# A nanobody against the strand edge and hydrophobic loop of a WGR domain

An exposed β-strand offers backbone hydrogen bonds that demand precise alignment, whereas a hydrophobic loop offers side chains to be buried. This site on a WGR domain-containing protein from Sirenicapillariaceae presented both to a nanobody (VHH). All structures and binding effects described here were inferred by computation, and none was measured.

Target sequence: MNATITTIRKVTLNFFDPSCNSNKVWIGTVTSDGKFIAEWGRVLEGSHRQSKTKQFPSISQAENELDKKIAEKLGLWLSIHRNR

Starting nanobody: QVQLQESGGGLVQAGGSLRLSCAASGTSVSKLNVGWYRQAPGKERELVAGISSRGILAYADSVKSRFTISRDNAKNTVYLQMNSLKPEDTAVYYCAARLRGSRSGNYWGQGTQVTVSS

In silico complex, binder last:
């Protein structure tokens, strides 16, 4: 019986735009059942966070999605990717 | 061609500070999204902090409030000020950059070692 879902990897990015004093957070989570969960929102104002969940066939594929989203948030490739 | 050179690494005691520099050449640093990554032995390379060409700053939660990324356009250099250092911060630190809007991969520096002793 596999009832327990655990967090495999969680990355929290704190974004600051000093031109308008904006503080935002983005959180990417990979769970043991192969989900990727993105959450985001403003840090100081009203704290309503949006969320999106995507199911993958494997934890490895969910982790690839996490890395892709991090790279998109920064306009950078996170790595040359773990398989290459 | 964009080239990146890291400097400023070294040995420091826990609680100490270091300032890393990433000097860019071949283009203005203001056209680059720049990030600092680190890799400890036996671990995957991880993002530490970034600054977009627009000046948006980003930090991993593990270094938030202790590390500050900044940019000096006149010196064409991005800095990582690392305060309150912990042994867990020991790693090779890499500067990475990408032209804003480019679909190419990152340019990478060769890395600078940071070692934090207890």
């Amino acid at each position: 019986m596999n009832a327990t879902i655990t967090t495999i990897r969680k990355v929290t990015l704190n974004f600051f735009d000093p031109s308008c004093n904006s503080n935002k957070v983005w959180i990417g989570t990979v769970t043991s059942d192969g989900k990727f969960i993105a959450e985001w929102g403003r840090v100081l104002e009203g704290s309503h966070r949006q969320s999106k969940t995507k199911q993958f066939p494997s934890i490895s594929q969910a982790e690839n999605e996490l890395d892709k989203k991090i790279a998109e948030k920064l306009g950078l490739w996170l790595s040359i990717h773990r398989n290459r | 061609q964009v080239q990146l050179q890291e400097s400023g690494g070294g040995l420091v005691q826990a609680g100490g500070s270091l300032r890393l520099s990433c000097a860019a050449s071949g283009t203005s640093v203001s056209k680059l999204n720049v990030g600092w990554y680190r890799q400890a032995p036996g671990k995957e390379r991880e993002l530490v902090a970034g600054i977009s060409s627009r000046g948006i700053l980003a930090y991993a939660d593990s270094v938030k409030s202790r590390f500050t990324i900044s940019r000096d356009n006149a010196k064409n250099t991005v800095y990582l000020q690392m305060n309150s250092l912990k042994p867990e911060d020991t790693a090779v630190y890499y500067c990475a950059a990408r032209l804003r809007g480019s679909r190419s991969g990152n340019y990478w520096g060769q890395g600078t070692q940071v070692t934090v002793s207890s």

Numbering is sequential along each chain, with no antibody scheme, and residues belong to the binder unless assigned to the target. Each variant was compared with the parent sequence, meaning the best design at that point.

In the starting model, L57 and Y59 of CDR2 and framework D61 formed backbone hydrogen bonds with target strand residues F16, N14 and T12, respectively. N33 of CDR1, framework Y37, and R98, S104 and N106 of CDR3 met the target loop from G75 to L78.

## CDR2 and the target strand

The variant combining G35D in CDR1 with G55L in CDR2 was predicted to impair binding. G35 had grazed target L76, and G55 target F16 and P18. The variant could not be placed reliably, perhaps because one or both sites needed the small size or backbone freedom of glycine.

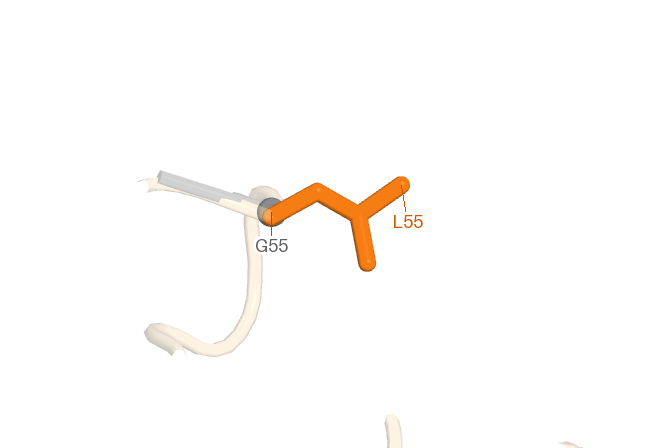
G55L overlaid on the parent pose, with no target residue near enough to draw; close-ups show old side chains in gray, new ones in orange and target residues in blue. Here and below, any dashes link polar atoms that lie close in one sampled model; the text counts only contacts that most of the models share.

With A58V and Y59V in CDR2, predicted binding was essentially unchanged, and the parent sequence was kept. V58 extended the packing on target F15 to target L13 and L74, while R98 lost its packing on target W77. V59 preserved the bond to target N14, as expected of an interaction made through the backbone.

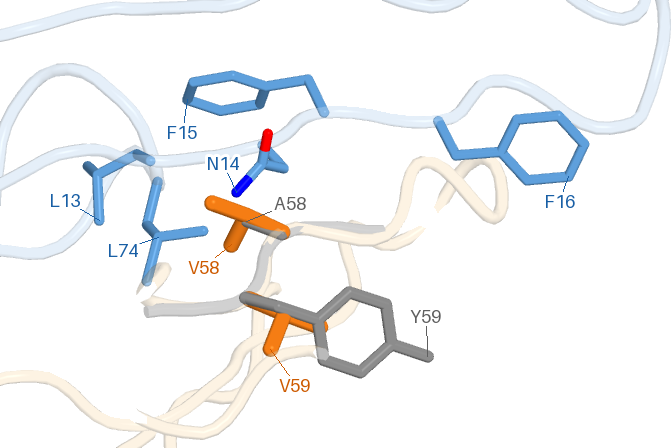
A58V and Y59V beside target L13, N14, F15, F16 and L74.

L57I alone was predicted to destabilize the complex. Leucine had both paired with the backbone of target F16 and packed against that residue, but its isomer yielded no dependable pose. Since hydrophobicity hardly changed, branching next to the backbone probably fitted less well.

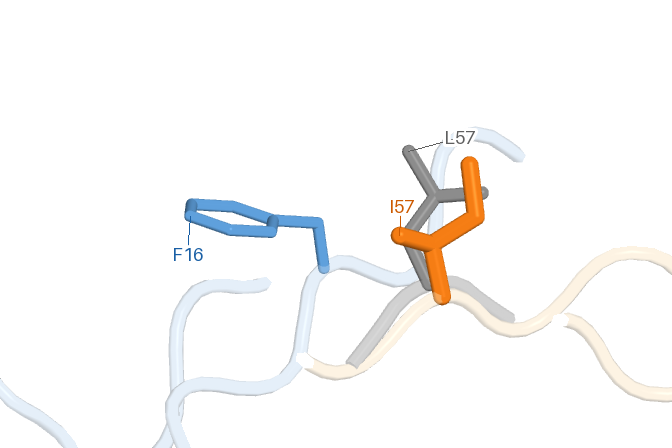
L57I beside target F16.

Edits across all the CDRs, G35S, R54M, L57N and G105W, were predicted to impair binding severely. No convincing arrangement emerged. Polar asparagine plausibly replaced leucine poorly against target F16, although the glycines near target L76 and W77 were also lost. R54 had made no consistent contact.

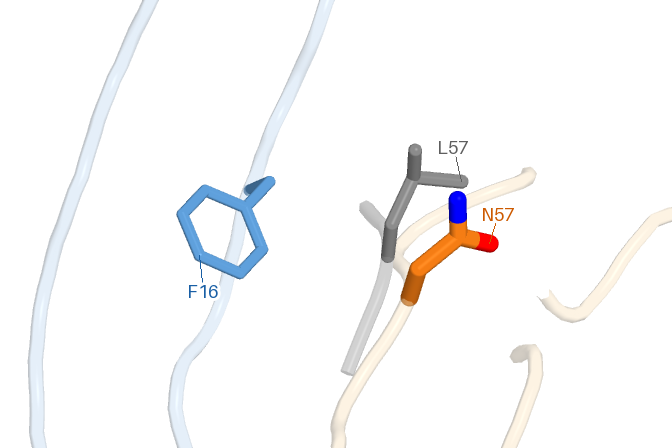
L57N next to target F16.

## CDR1, CDR3 and the target loop

The CDR3 edits G101S and N106T left predicted stability about level and were not retained. Position 101 had no steady partner before or after. T106 kept a hydrogen bond to the backbone of target W77, added one to that of target L76, and moved its packing from target W77 to L78. N33 stopped packing against target L76, possibly offsetting any gain.

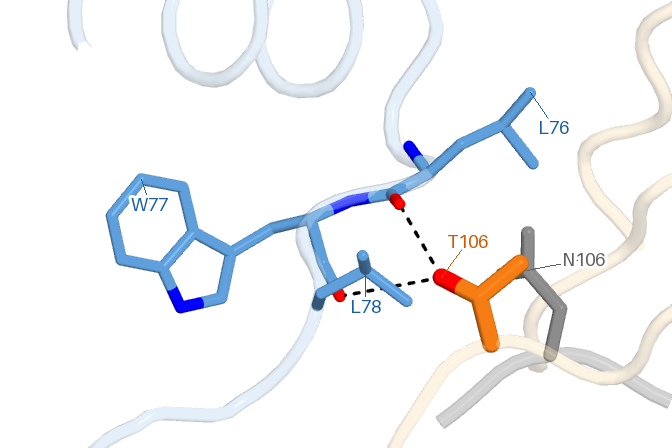
N106T with target L76, W77 and L78.

When N33A in CDR1 accompanied N106P in CDR3, the modelled interface improved, and both edits entered the parent sequence. A33 gave up the hydrogen bond to target G75 but still rested against target G75 and L76. P106 gave up the bond to target W77 and only brushed target L76 and L78. Compact nonpolar residues may have been cheaper to bury here than amides, though neither edit was tested alone. Framework E44 also came near the like-charged target E63.

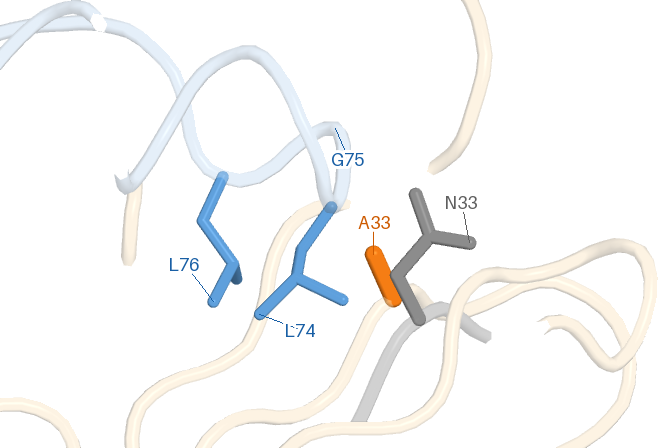
N33A against target L74, G75 and L76.

A33S, R54D, G101S and G105A together were predicted to destabilize the complex greatly. The binding geometry became uncertain. A hydroxyl at position 33 may have suited target G75 and L76 poorly, or a methyl at 105 may have disturbed CDR3 near target L78. The other edited positions had lacked steady contacts.

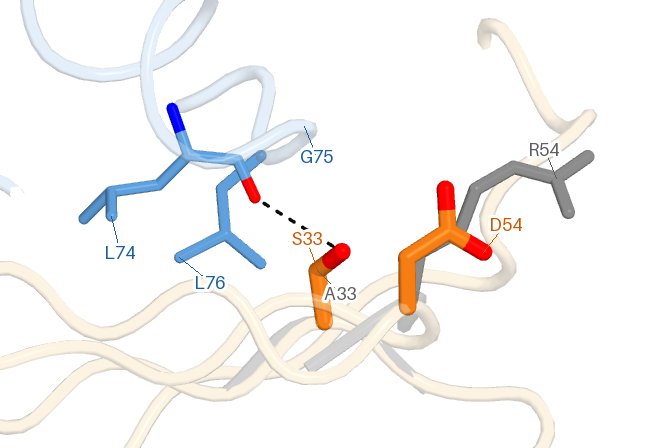
A33S and R54D, with target L74, G75 and L76.

The single CDR3 edit G105P was predicted to impair binding sharply. A glancing contact with target L78 merely gave way to one with target W77, too little to explain the result. Proline may have restricted a backbone conformation that this loop needed.

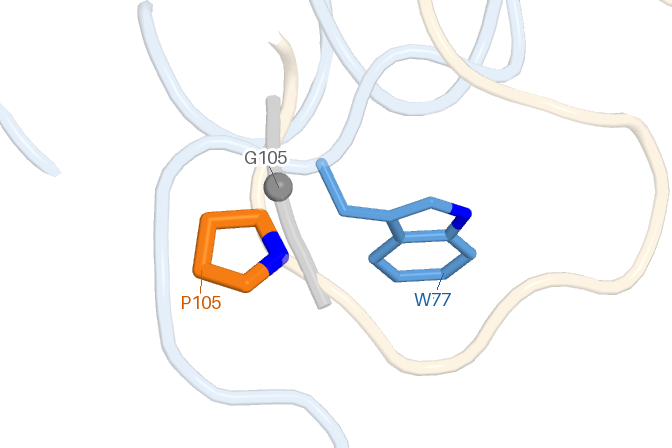
G105P near target W77.

## CDR2 and CDR3 around the target's leucines

For G55N, L57F and A58G in CDR2 with G105L in CDR3, the prediction was a much less stable complex. No reliable pose was found. A58G removed the methyl that had packed against target F15 and L74, while L57F enlarged the side chain beside target F16. Either could have contributed, as could the replacement of the glycines.

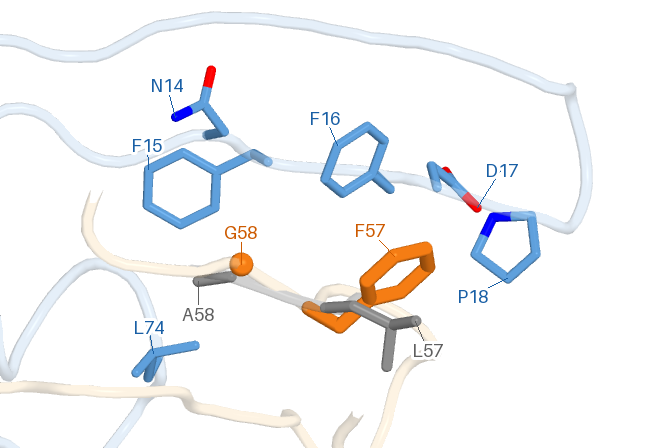
L57F and A58G overlaid on the parent pose, with target N14 to P18 and L74.

Pairing G50V in CDR2 with G105W was predicted to impair binding heavily. The glycines had lightly touched target L74 and L78, respectively, and the variant had no well-defined placement. Added bulk may have crowded these sites despite their hydrophobic neighbours.

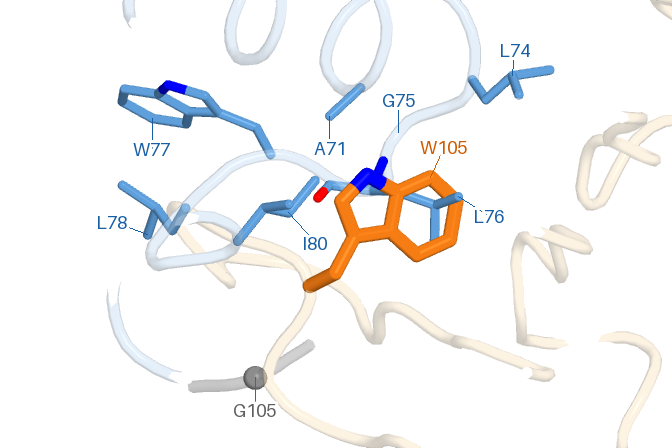
G105W overlaid on the parent pose, with target A71, L74 to L78 and I80.

With L57R and the CDR3 edits A96V, A97S and R98G, the modelled interface deteriorated. R57 held the backbone bond to target F16 but lost the packing. R98 had packed on target L76, whereas the new CDR3 residues only skimmed target L76 and L78. Reduced side-chain burial at both sites was a likely cause.

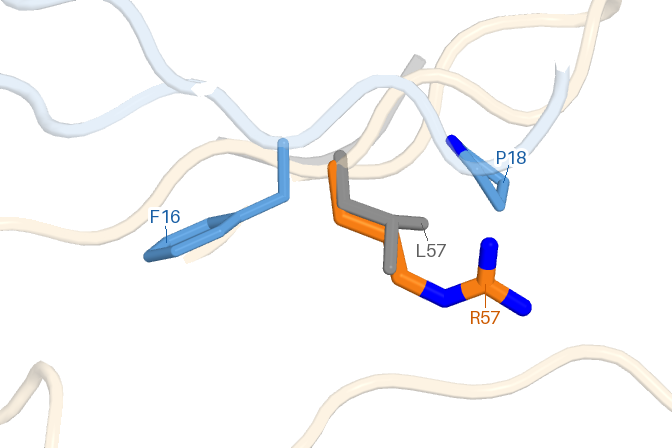
L57R beside target F16 and P18.

A97W, at the base of CDR3, was predicted to stabilize the complex and joined the parent sequence. Like alanine, tryptophan made only marginal contact with target L76, but P106 now packed against that leucine. The benefit therefore seemed indirect, perhaps arising from the large ring supporting the shape of CDR3.

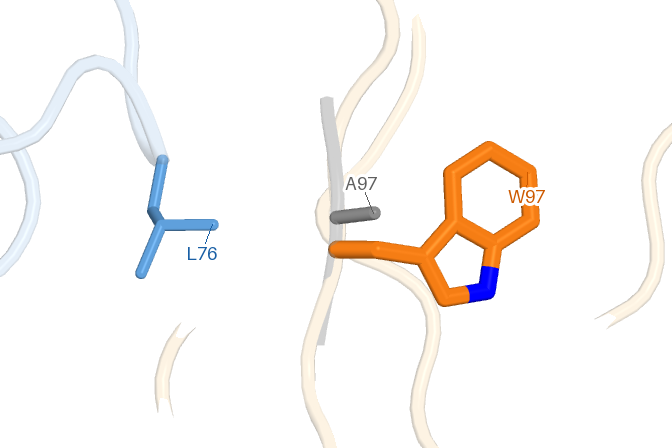
A97W near target L76.

On the parent sequence containing W97, G105P was predicted to destabilize the complex strongly. Neither residue at 105 contacted the target consistently, yet S52 and A58 in CDR2 lost their packing on target L74, and E44 moved away from target E63. A constraint in CDR3 appeared to alter how the wider binding face sat.

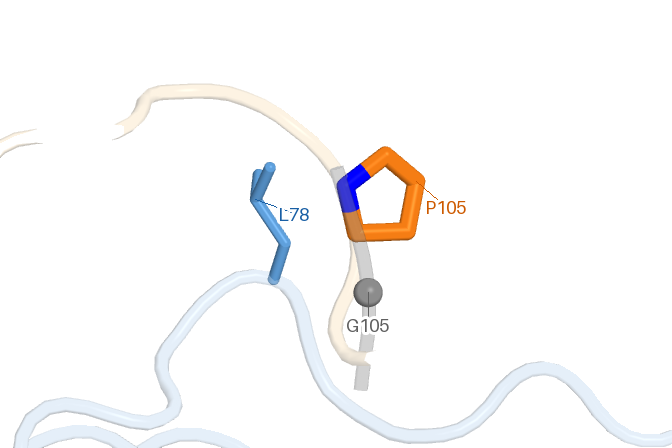
G105P with target L78.

The CDR2 edits S52W and A58I were predicted to impair binding greatly. Both original residues had lain against target L74, with A58 also meeting target F15, and the variant could not be positioned with confidence. The earlier tolerance of V58 made crowding by tryptophan plausible, without clearing isoleucine.

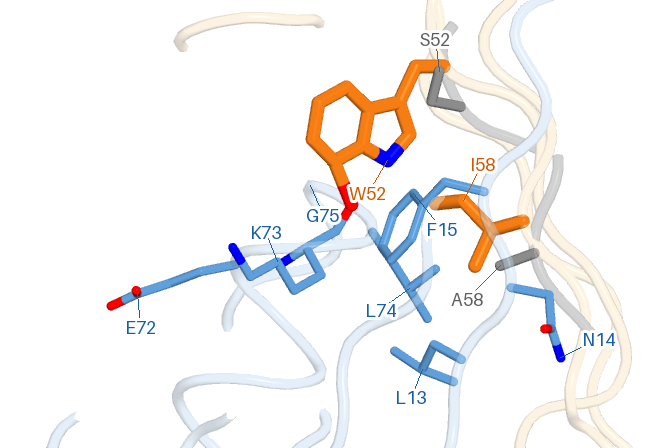
S52W and A58I among target L13 to F15 and E72 to G75.

Under A58L and P106T, the modelled interface deteriorated severely. The pose shifted, with L58 reaching target L13, F15 and W77 but leaving target L74. R54 gained packing on target H81, and Y59 a hydrogen bond to target N14. However, A33, Y37 and position 106 all lost their packing on target L76, and A33 also left target G75. The new contacts apparently could not repay that loss.

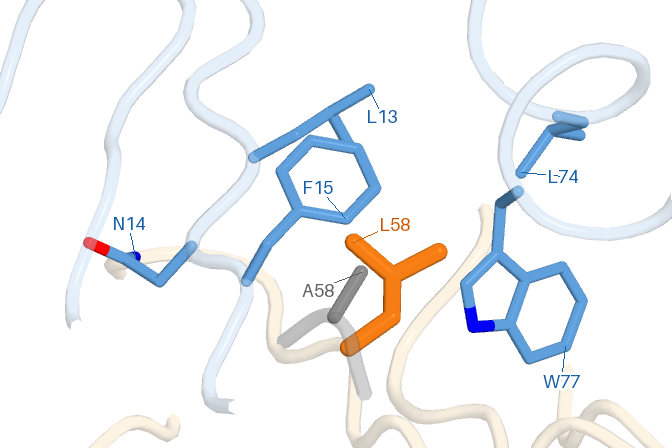
A58L with target L13, N14, F15, L74 and W77.

## The flanks and centre of the site

I56V in CDR2, combined with R103Q, S104G and G105P in CDR3, was predicted to improve binding, and all were carried into the parent sequence. V56 preserved the packing on target D17. Positions 103 to 105, previously without steady contacts, now engaged the loop: Q103 lay against target L78 and I80, G104 paired with the backbone of target L78, and P105 packed on target W77. R98 lost a hydrogen bond to the backbone of target G75.

Because G105P alone had twice been unfavorable, its effect appeared to depend on context. Glycine at 104 may have supplied the flexibility needed to seat proline against the target tryptophan, although no variant isolated that contribution.

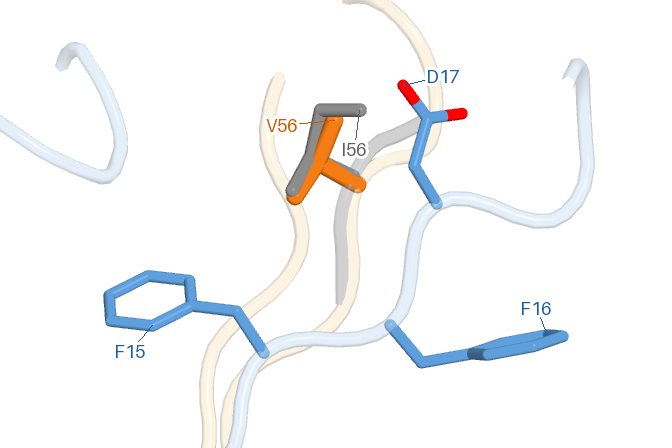
I56V beside target F15, F16 and D17.

Introducing G50R and S52I into CDR2 was predicted to destabilize the complex substantially. No trustworthy pose remained. Both positions had faced target L74, where a long charged side chain and a branched one probably lacked room.

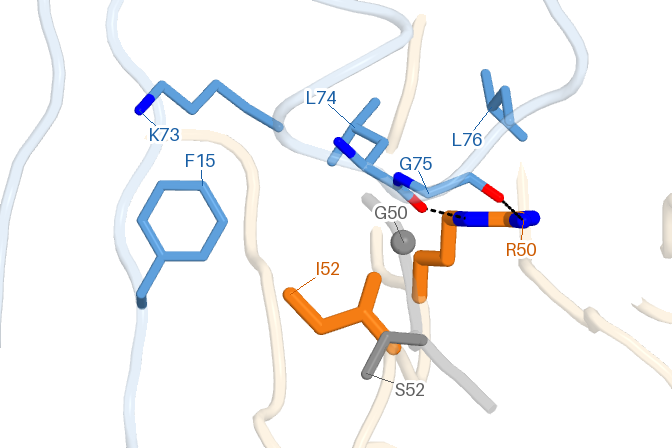
G50R and S52I with target F15 and K73 to L76.

A33T with G104M was predicted to impair binding by a wide margin. The variant's placement was unresolved. Threonine added polarity and branching where alanine had fitted against target G75 and L76, while methionine may have disfavored the conformation that let G104 pair with target L78.

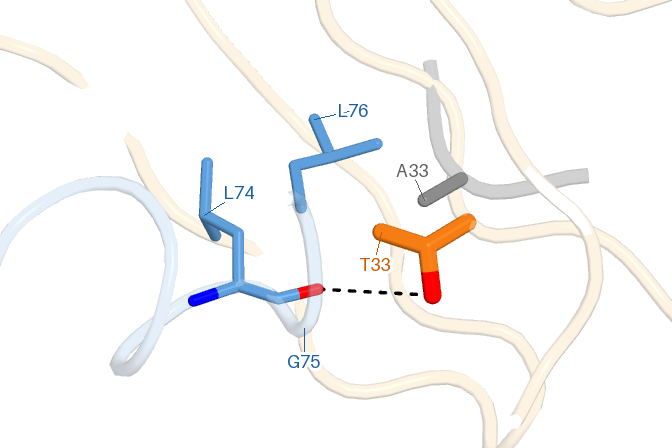
A33T facing target L74, G75 and L76.

With V34S in CDR1, I51Y and L57Q in CDR2, and R98S in CDR3, the modelled interface deteriorated greatly. Q57 kept the backbone bond to target F16 without the packing, and Y51 lost a faint contact with target L74. S34 still grazed target L76, and S98 still packed on it. Elsewhere, Y37 moved from target L76 to L78, E44 left target R9 and E63, and V56 and P106 gained packing on target F15 and L78, respectively. Positions 34 and 51 usually face a nanobody's core, so disturbed internal packing may have compounded the losses.

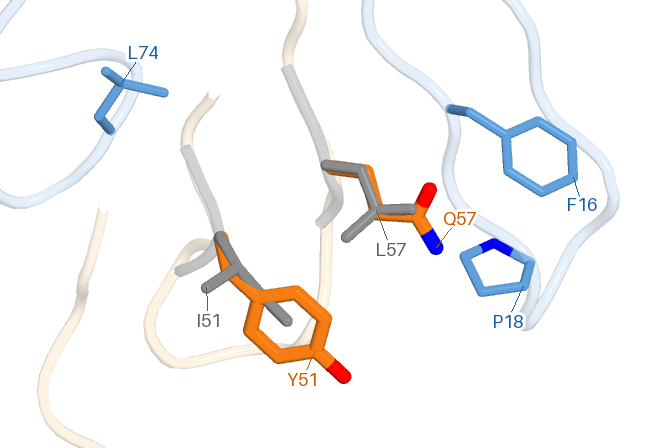
L57Q and I51Y with target F16, P18 and L74.

## The whole interface

The best design carried N33A, I56V, A97W, R103Q, S104G, G105P and N106P. Its interface was modelled with confidence, and it was predicted to bind far better than the starting nanobody.

Final sequence: QVQLQESGGGLVQAGGSLRLSCAASGTSVSKLAVGWYRQAPGKERELVAGISSRGVLAYADSVKSRFTISRDNAKNTVYLQMNSLKPEDTAVYYCAWRLRGSQGPPYWGQGTQVTVSS

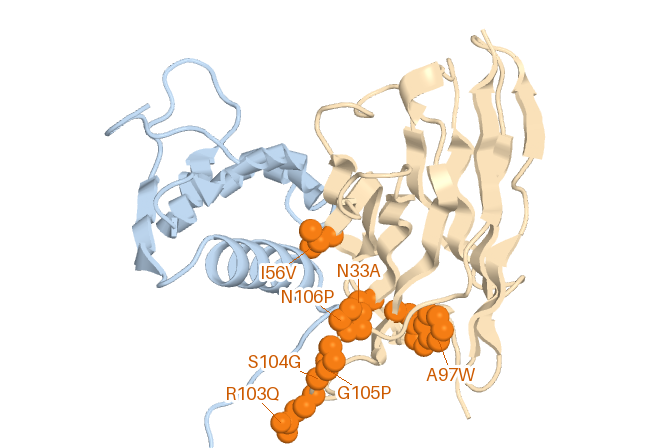
The final complex, with the target in pale blue, the binder in pale orange and side chains that differ from the start as orange spheres.

Along the strand, the predictions favored backbone pairing from positions 57, 59 and 61 to target F16, N14 and T12, with D61 and K64 also hydrogen-bonding to target N14. Leucine was preferred at 57, where every variant with a replacement fared worse, although only isoleucine was tested alone. Around target L74, the favored surface combined framework L47 with small residues at 50, 52 and 58, and valine was tolerated at 58.

At the loop, the predictions favored enclosing target L76 with A33, Y37, R98 and P106, apparently supported by W97, and laying Q103, G104 and P105 along target W77, L78 and I80. They disfavored proline at 105 without its accompanying edits. On the less direct evidence of combined edits, they also disfavored bulk at 50, 52 and 58, polar residues at 33, and replacement of the glycines at 35, 55 and 104.